# Reading a Nanobody Interface on Hfq, Variant by Variant

Hfq is a bacterial RNA chaperone, and the target here is the protein from *Paenibacillus*, possibly a single domain of it. The binder is a nanobody, which meets its target through three loops: CDR1, CDR2 and CDR3. Both chains are numbered sequentially.

Target sequence: MNEKNVNVQEYFLNQCRKREIPLKILLKNGVPVSGVLLYFDKFTILIQNNGKQSLLLKNIISTIIPLETIDLPIE

Starting binder sequence: EVQLVESGGGLVQPGGSLRLSCAASGFLYPSDRLSWVRQAPGKGLEWVSYIFWSVDVMNYADSVKGRFTISRDNSKNTLYLQMNSLRAEDTASYYCARRRPYGPEFDVWGQGTLVTVSS

The predicted pose of the binder on its target:
Amino acid sequence: MNEKNVNVQEYFLNQCRKREIPLKILLKNGVPVSGVLLYFDKFTILIQNNGKQSLLLKNIISTIIPLETIDLPIE
Amino acid sequence: EVQLVESGGGLVQPGGSLRLSCAASGFLYPSDRLSWVRQAPGKGLEWVSYIFWSVDVMNYADSVKGRFTISRDNSKNTLYLQMNSLRAEDTASYYCARRRPYGPEFDVWGQGTLVTVSS
Repeated sequence: MNEKNVNVQEYFLNQCRKREIPLKILLKNGVPVSGVLLYFDKFTILIQNNGKQSLLLKNIISTIIPLETIDLPIE
Repeated sequence: EVQLVESGGGLVQPGGSLRLSCAASGFLYPSDRLSWVRQAPGKGLEWVSYIFWSVDVMNYADSVKGRFTISRDNSKNTLYLQMNSLRAEDTASYYCARRRPYGPEFDVWGQGTLVTVSS
């Protein structure tokens, strides 16, 4: 991976998914949602909590707060 | 360093209930995943449930959904497993364990507490 061309969103979400980091997600309407990231694509993320899945459209998300710091790629 | 100590195991009849506790000594981080794992006699380890230390994000194995409830009390540094509608196949040694996001899968284990479900 070239450090100067890192896709920050993709890298961030991949680390959250791979490491199963718990997330606090703030929606644009102020609603908080928490869970573990299962999958994501260009427009959506899929989280799970207590056996229940929530597909969130990225355009309704304000902030994704990981409860563990994401290690940045270094090349 | 963190140490985990389970308690609350014992002999119970089918259909009965039991509450396990896992007391932690030391500091648990917000992102720590606390798990219950069990081992039936002569069998391998079976993951039962987890909860994260600072957020109510949890999951259960299909074999225990609707019967077991994981919880925590951060003020007592303690993890709990409420087991209802117990069955003979729930007989096992129950361990609590911790996983860090960037560490080995389970880096801290308790000694286990035995649950026997027998009529």

The site poses a mixed chemical problem. Pro22, Val36 and Leu67 of the target offer small greasy patches. Around them sit charges (Arg19, Lys24, and the acids Glu20 and Glu68) and a polar stretch, Gln48 to Gly51. A binder must bury the first group, pair with the second and satisfy the hydrogen bonds of the third. Structures and outcomes alike in this document are computed predictions; nothing was measured in a laboratory.

Each variant is compared with the running best, the design that later changes build on.

## 1. Leucine in place of Pro30

The effect of leucine in place of Pro30 on binding was predicted to be strongly negative, so the starting design remained the running best. Pro30, in CDR1, only grazed the target's Leu67. With leucine, the model could not place the binder confidently, leaving no new contacts to read. Proline is rigid and leucine is not, so a change in the loop's shape may be to blame.

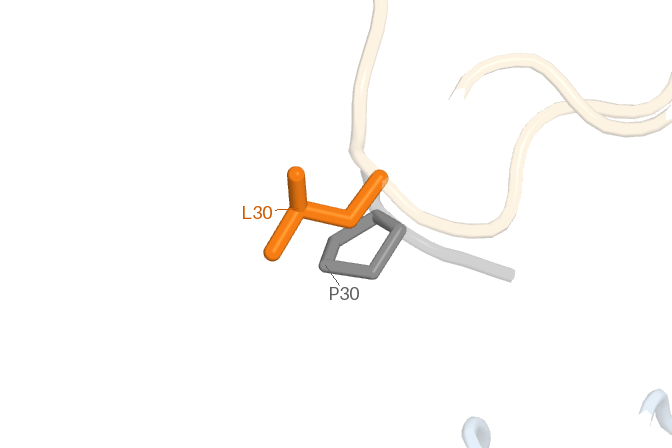
Leucine (orange) in place of Pro30 (gray) in the binder; no target residue, which would be blue, is close enough to be drawn. Dashes in these pictures mark polar contacts in a single prediction; the text goes by what most predictions agree on, which may be fewer bonds.

## 2. Serine in place of Tyr50, phenylalanine in place of Val55

This pair of CDR2 changes was a large predicted loss for binding, and the running best stood. Tyr50 had made slight contact with the target's Val36, while Val55 packed against Lys24 and Leu67. The variant had no reliable predicted pose. One change removed an aromatic ring and the other added one; perhaps neither size suited its place, but the pair cannot be separated.

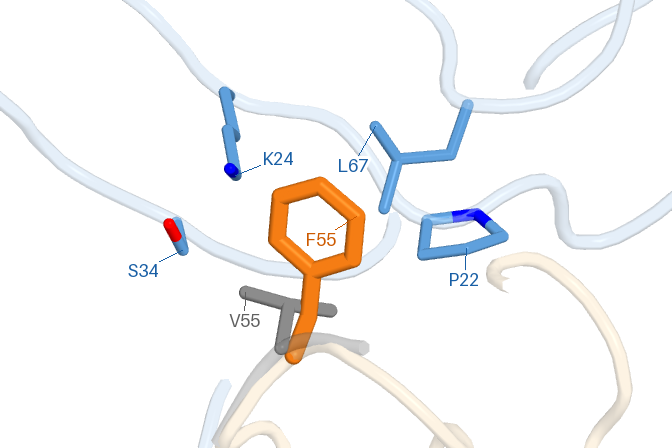
Phenylalanine in place of Val55, laid onto the earlier design's pose, near target residues Pro22, Lys24, Ser34 and Leu67.

## 3. Glutamate in place of Asp56

Bottom line on glutamate in place of Asp56: much poorer predicted binding, with the running best kept. In CDR2, the backbone of Asp56 hydrogen-bonded to the target's Asn49. Glutamate has the same charge and one more carbon, yet the model lost confidence in the whole pose. The contacts do not explain why, since the bond came from the backbone, not the side chain that changed.

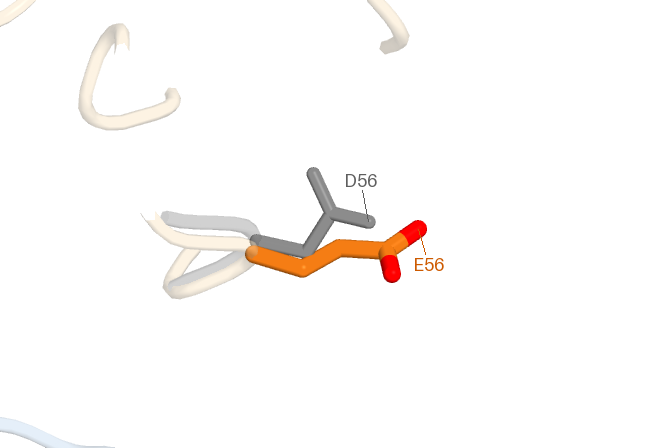
Glutamate in place of Asp56 in the binder; no target residue is close enough to be drawn.

## 4. Isoleucine in place of Val57, glycine in place of Tyr102

As a result of these two changes, predicted affinity toward the target was gained, and the variant became the running best. In CDR2, Val57 packed against the target's Ser34, Gly35 and Asn49; isoleucine kept those contacts and reached Pro22.

In CDR3, Tyr102 had packed on Arg19, Glu68 and Asp71, and its side chain had hydrogen-bonded to the backbone of Thr69 and Asp71. Glycine gave all that up for one backbone-to-backbone hydrogen bond with Arg19. Binder Ser31 also lost its packing on Glu68. The extra greasy contact with Pro22 may have helped, but the pair shares the credit.

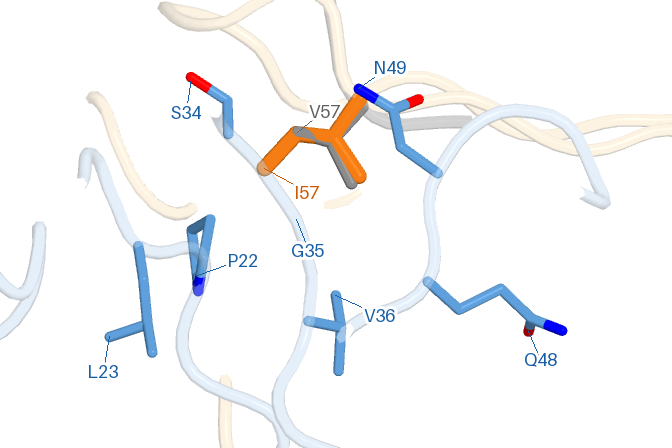
Isoleucine in place of Val57, beside target residues including Pro22, Ser34, Gly35 and Asn49.

## 5. Lysine in place of Arg100

The effect of lysine in place of Arg100 on binding was predicted to be negative, and the running best was unchanged. Arg100, in CDR3, formed a salt bridge with the target's Glu68. Lysine is also positively charged, but it held no steady contact with the target. Ser31 regained packing on Glu68 and lost it on Pro22. The likely reason for the loss is the missing salt bridge: here, positive charge alone was not enough.

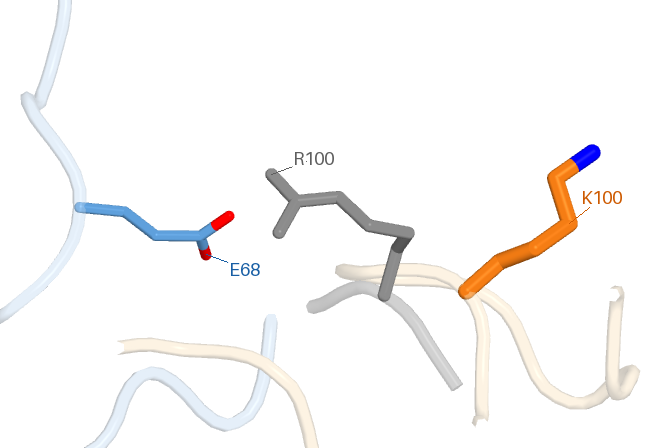
Lysine in place of Arg100, shown with Glu68 of the target.

## 6. Alanine in place of Ser31

Alanine in place of Ser31 was a predicted gain for binding, and this variant became the running best. In CDR1, Ser31 packed on the target's Pro22 and Leu67 and hydrogen-bonded to Glu68. Alanine gave up that bond but packed against all three residues. A small nonpolar side chain probably suits the greasy neighbors better than a hydroxyl does.

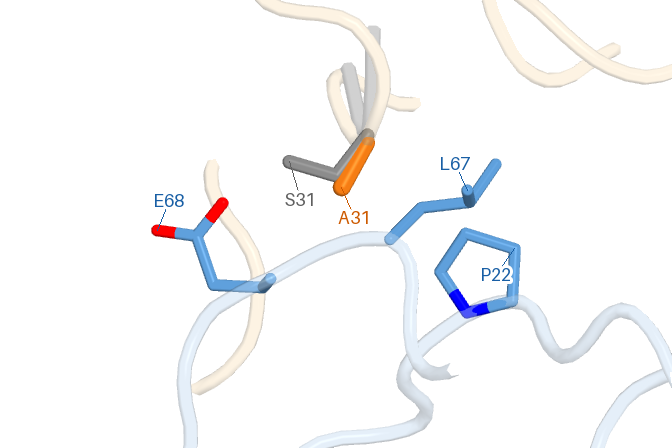
Alanine in place of Ser31, near Pro22, Leu67 and Glu68 of the target.

## 7. Asparagine in place of Ala31, threonine in place of Asn59

Bottom line on this pair: much poorer predicted binding, and no change to the running best. Ala31 packed on the target's Pro22, Leu67 and Glu68, while Asn59, in CDR2, lightly touched Gln48, Asn50 and Gly51. The variant's pose could not be trusted, so its contacts are unknown. Asparagine puts a larger, polar group beside Pro22 and Leu67, a plausible problem, though threonine may share the blame.

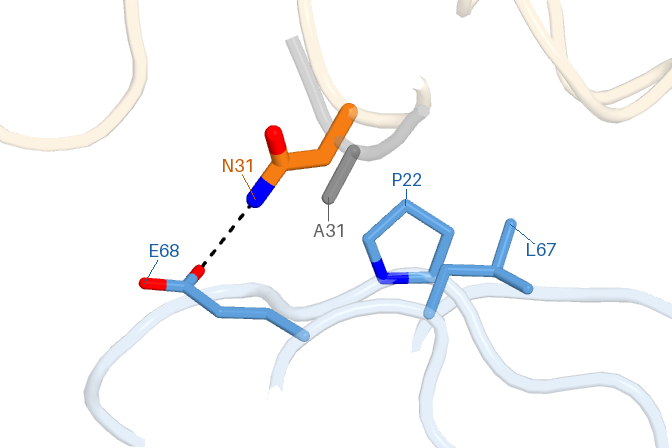
Asparagine in place of Ala31, near Pro22, Leu67 and Glu68 of the target.

## 8. Leucine in place of Val55, valine in place of Met58

As a result of these CDR2 changes, predicted affinity toward the target was neither gained nor lost, and the running best was retained. Leucine packed on the target's Pro22, Lys24 and Leu67, just as Val55 had. Valine, like Met58, packed on Asn50, and the backbone at that position kept its hydrogen bonds to Asn49 and Asn50. The unchanged contacts fit the neutral result, although two opposing effects could also cancel.

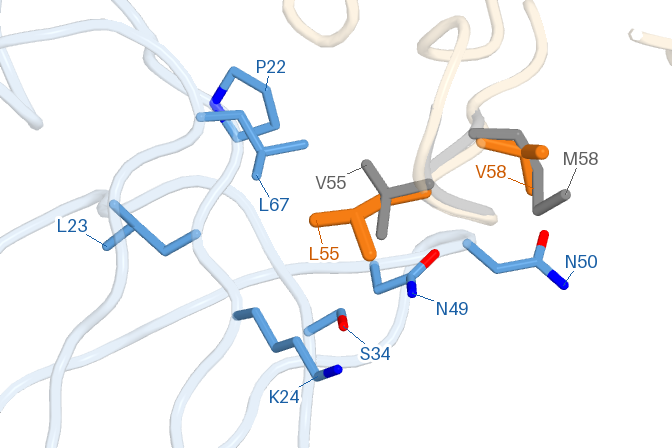
Leucine in place of Val55 and valine in place of Met58, near target residues including Pro22, Lys24, Asn49, Asn50 and Leu67.

## 9. Leucine in place of Phe52, alanine in place of Val55

The effect of this CDR2 pair on binding was predicted to be strongly negative; the running best held its place. Phe52 packed on the target's Pro22 and Val36, and Val55 on Pro22, Lys24 and Leu67. The model found no dependable pose for the variant. Both changes remove nonpolar bulk that faced greasy residues, which may be the reason, but neither can be blamed alone.

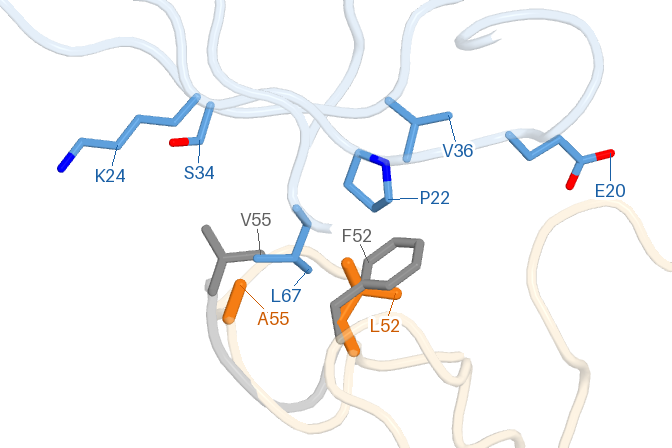
Leucine in place of Phe52 and alanine in place of Val55, near target residues including Pro22, Val36 and Leu67.

## 10. Leucine in place of Gly102

Leucine in place of Gly102 was a large predicted loss for binding, so the running best remained. In CDR3, Gly102 shared a backbone-to-backbone hydrogen bond with the target's Arg19. Leucine packed on Arg19 but lost that bond. Elsewhere, Arg33 gained packing on Glu20 while Arg99 lost its salt bridge to the same residue. The added bulk probably disturbed a close backbone approach.

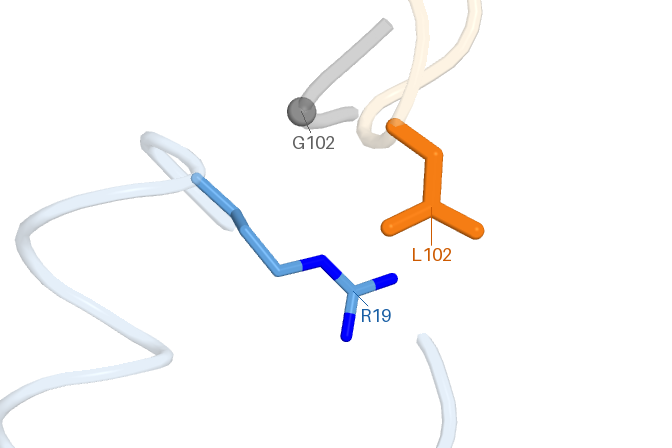
Leucine in place of Gly102, beside Arg19 of the target.

## 11. Tryptophan in place of Ala31, arginine in place of Pro101

Bottom line on this pair: much poorer predicted binding, with the running best untouched. Tryptophan packed on the same target residues as Ala31: Pro22, Leu67 and Glu68. In CDR3, Pro101 had packed on Glu68, and arginine formed a salt bridge with it. But Arg100 lost its own salt bridge to Glu68, and Gly102 lost its backbone bond with Arg19. Asn59 gained a hydrogen bond to Gln48. One salt bridge seems merely to have replaced another, at the cost of the backbone bond.

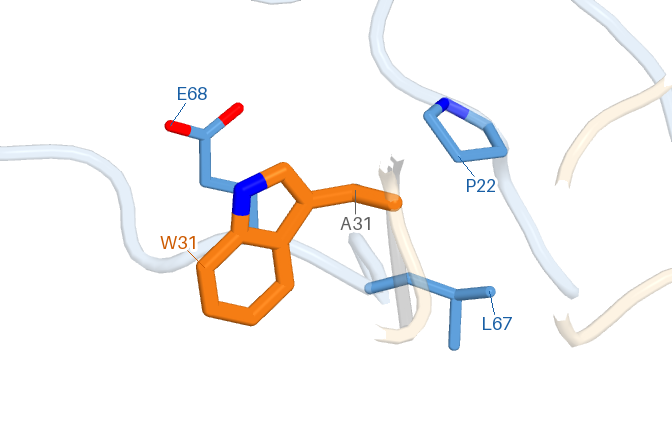
Tryptophan in place of Ala31, near Pro22, Leu67 and Glu68 of the target.

## 12. Phenylalanine in place of Ile57

As a result of phenylalanine in place of Ile57, much predicted affinity toward the target was lost, and the running best stayed put. Ile57 packed on the target's Pro22, Ser34, Gly35 and Asn49. With phenylalanine, the pose was no longer confident. The aromatic ring is probably too large for this spot.

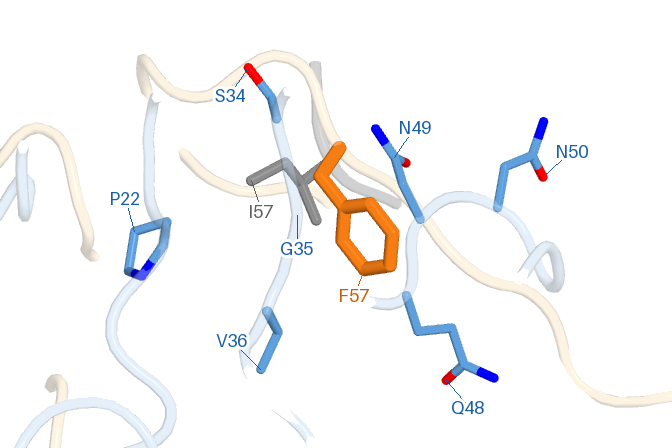
Phenylalanine in place of Ile57, laid onto the earlier design's pose, near target residues including Pro22, Ser34, Gly35 and Asn49.

## 13. Lysine in place of Arg33, isoleucine in place of Asn59

The effect of this pair on binding was predicted to be strongly negative, leaving the running best as it was. In CDR1, lysine kept Arg33's salt bridge with the target's Glu20, packed on that residue and added a side-chain hydrogen bond to the backbone of Arg19. Isoleucine packed on Val36 and Gln48. Tyr50 gained a hydrogen bond to Glu20 and Tyr60 packing on Asn50, while Val55 lost its packing on Lys24. With more contacts gained than lost, the list does not explain the result.

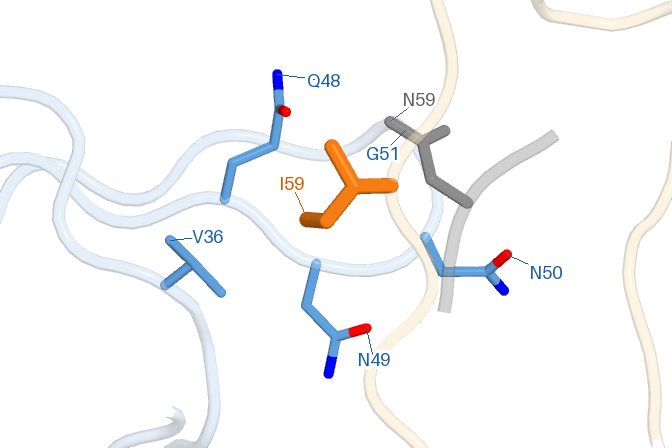
Isoleucine in place of Asn59, near target residues Val36, Gln48, Asn49, Asn50 and Gly51.

## 14. Methionine in place of Ile57

Methionine in place of Ile57 was a large predicted loss for binding, and the running best carried on. Methionine still packed on the target's Ser34 and Gly35, but exchanged Pro22 and Asn49 for Val36. Nearby, the backbones of Asp56 and Met58 lost their hydrogen bonds to Asn49. Met58 also exchanged its backbone-to-backbone bond with Asn50 for a different backbone bond to that residue. The longer, more flexible side chain may have shifted this part of CDR2.

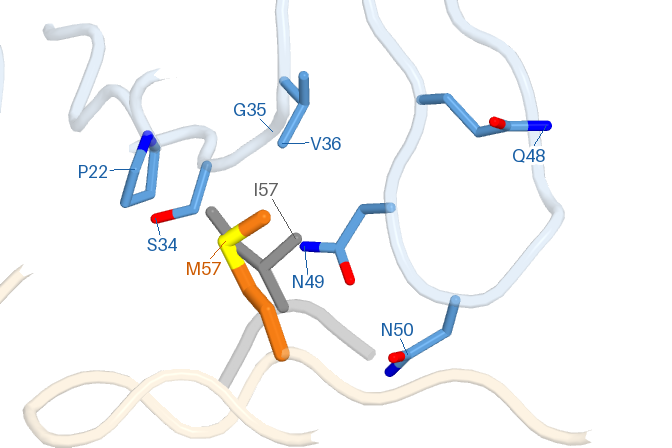
Methionine in place of Ile57, near target residues including Pro22, Ser34, Gly35, Val36 and Asn49.

## 15. Tyrosine in place of Phe52, glycine in place of Ser54

Bottom line on this CDR2 pair: improved predicted binding, and a new running best. Tyrosine kept Phe52's packing on the target's Pro22 and Val36, and its side chain added a hydrogen bond to the backbone of Glu20. Ser54 had grazed Lys24; glycine grazed Lys24 and Leu67. Tyrosine's extra bond is a likely contributor, but the glycine's share is unknown.

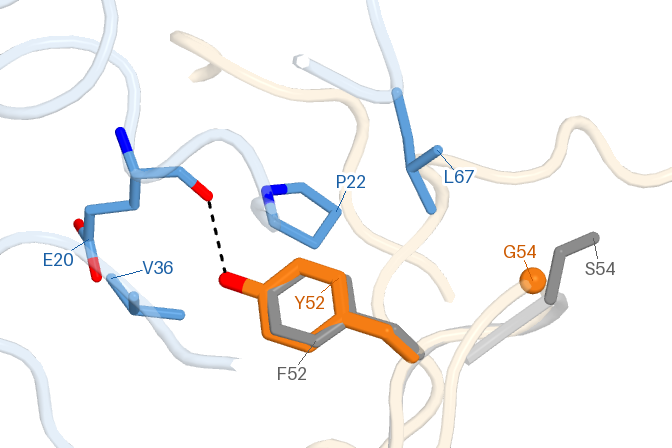
Tyrosine in place of Phe52 and glycine in place of Ser54, near Glu20, Pro22, Val36 and Leu67 of the target.

## 16. Glutamine in place of Pro101

As a result of glutamine in place of Pro101, much predicted affinity toward the target was lost, and the running best was not replaced. Glutamine kept the packing on Glu68 and its side chain hydrogen-bonded to the backbone of Arg19. Yet Arg33 lost its salt bridge with Glu20, Tyr52 its bond to the backbone of Glu20, and Val55 its packing on Pro22. Losing proline's rigidity may have let the binder shift.

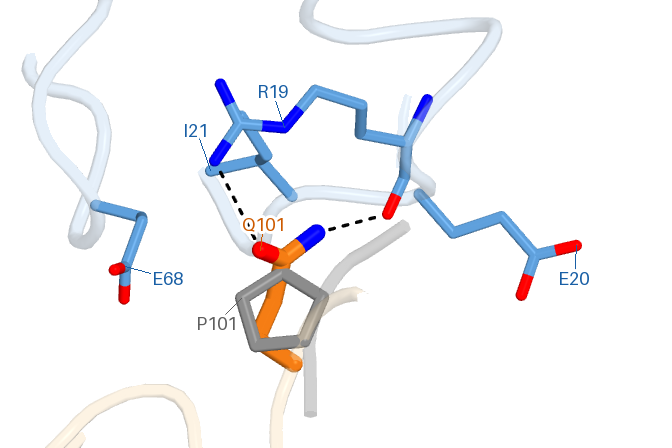
Glutamine in place of Pro101, near Arg19, Glu20, Ile21 and Glu68 of the target.

## 17. Phenylalanine in place of Met58

The effect of phenylalanine in place of Met58 on binding was predicted to be positive, and this variant became the running best. Phenylalanine packed on the target's Asn50 as Met58 had, and the backbone kept its hydrogen bonds to Asn49 and Asn50. The listed contacts are identical, so they do not account for the gain.

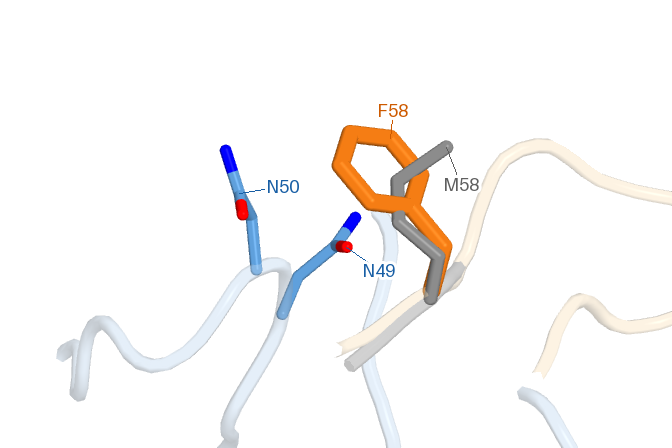
Phenylalanine in place of Met58, beside Asn49 and Asn50 of the target.

## 18. Histidine in place of Arg33

Histidine in place of Arg33 was a predicted loss for binding, and the running best was kept. Arg33 formed a salt bridge with the target's Glu20; histidine made no lasting contact with the target. Histidine is shorter and mostly uncharged at neutral pH, which probably explains the missing salt bridge.

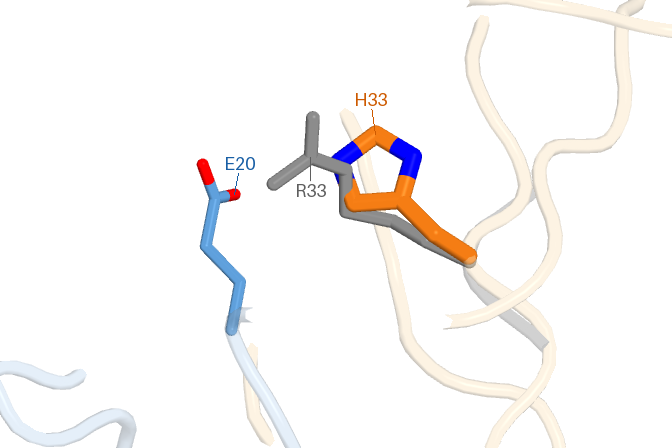
Histidine in place of Arg33, shown with Glu20 of the target.

## The final design

The overall best was the variant with phenylalanine at position 58. It also carries Ala31, Tyr52, Gly54, Ile57 and Gly102, and was predicted to bind far better than the starting design.

Final binder sequence: EVQLVESGGGLVQPGGSLRLSCAASGFLYPADRLSWVRQAPGKGLEWVSYIYWGVDIFNYADSVKGRFTISRDNSKNTLYLQMNSLRAEDTASYYCARRRPGGPEFDVWGQGTLVTVSS

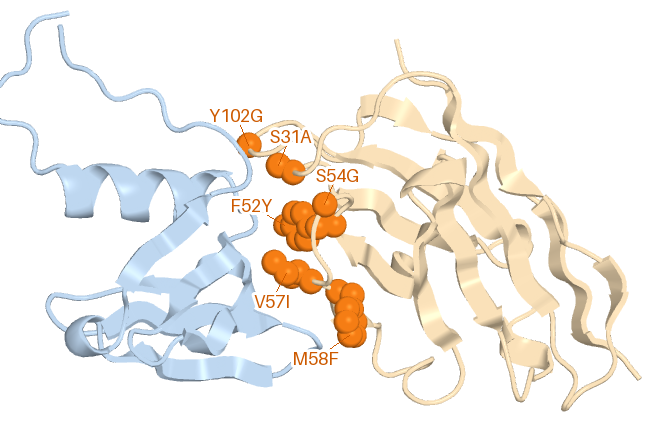
The whole final complex, with the target pale blue, the binder pale orange and the side chains that differ from the start shown as orange spheres.

## What this target wants from a binder

The predictions favor nonpolar side chains of fitted size around the target's Pro22, Val36 and Leu67. Position 57 is the clearest case: isoleucine did far better than phenylalanine or methionine, though its gain over valine came alongside another change. Position 31 favors small alanine over serine; asparagine and tryptophan fared badly there, but only in pairs. An aromatic residue looks useful at 52, with tyrosine favored over phenylalanine, again in a pair. Valine seems to suit 55, where leucine appeared tolerable.

For the acids, the predictions favor arginine: at 100 to pair with Glu68, where lysine did worse, and at 33 to pair with Glu20, where histidine did worse. Lysine at 33 kept its salt bridge in a variant that failed, so its own effect is unclear.

Along Asn49 and Asn50, the backbone of CDR2 carries the hydrogen bonds. Keep Asp56, and prefer phenylalanine to methionine at 58. In CDR3, keep Pro101 rather than glutamine, and Gly102 rather than leucine, so that the backbone can meet Arg19. Pro30 is also best left alone.

Above all, avoid judging a change by its new contact alone. Several variants gained a bond or a salt bridge and were still predicted to bind far worse, often as contacts elsewhere were lost.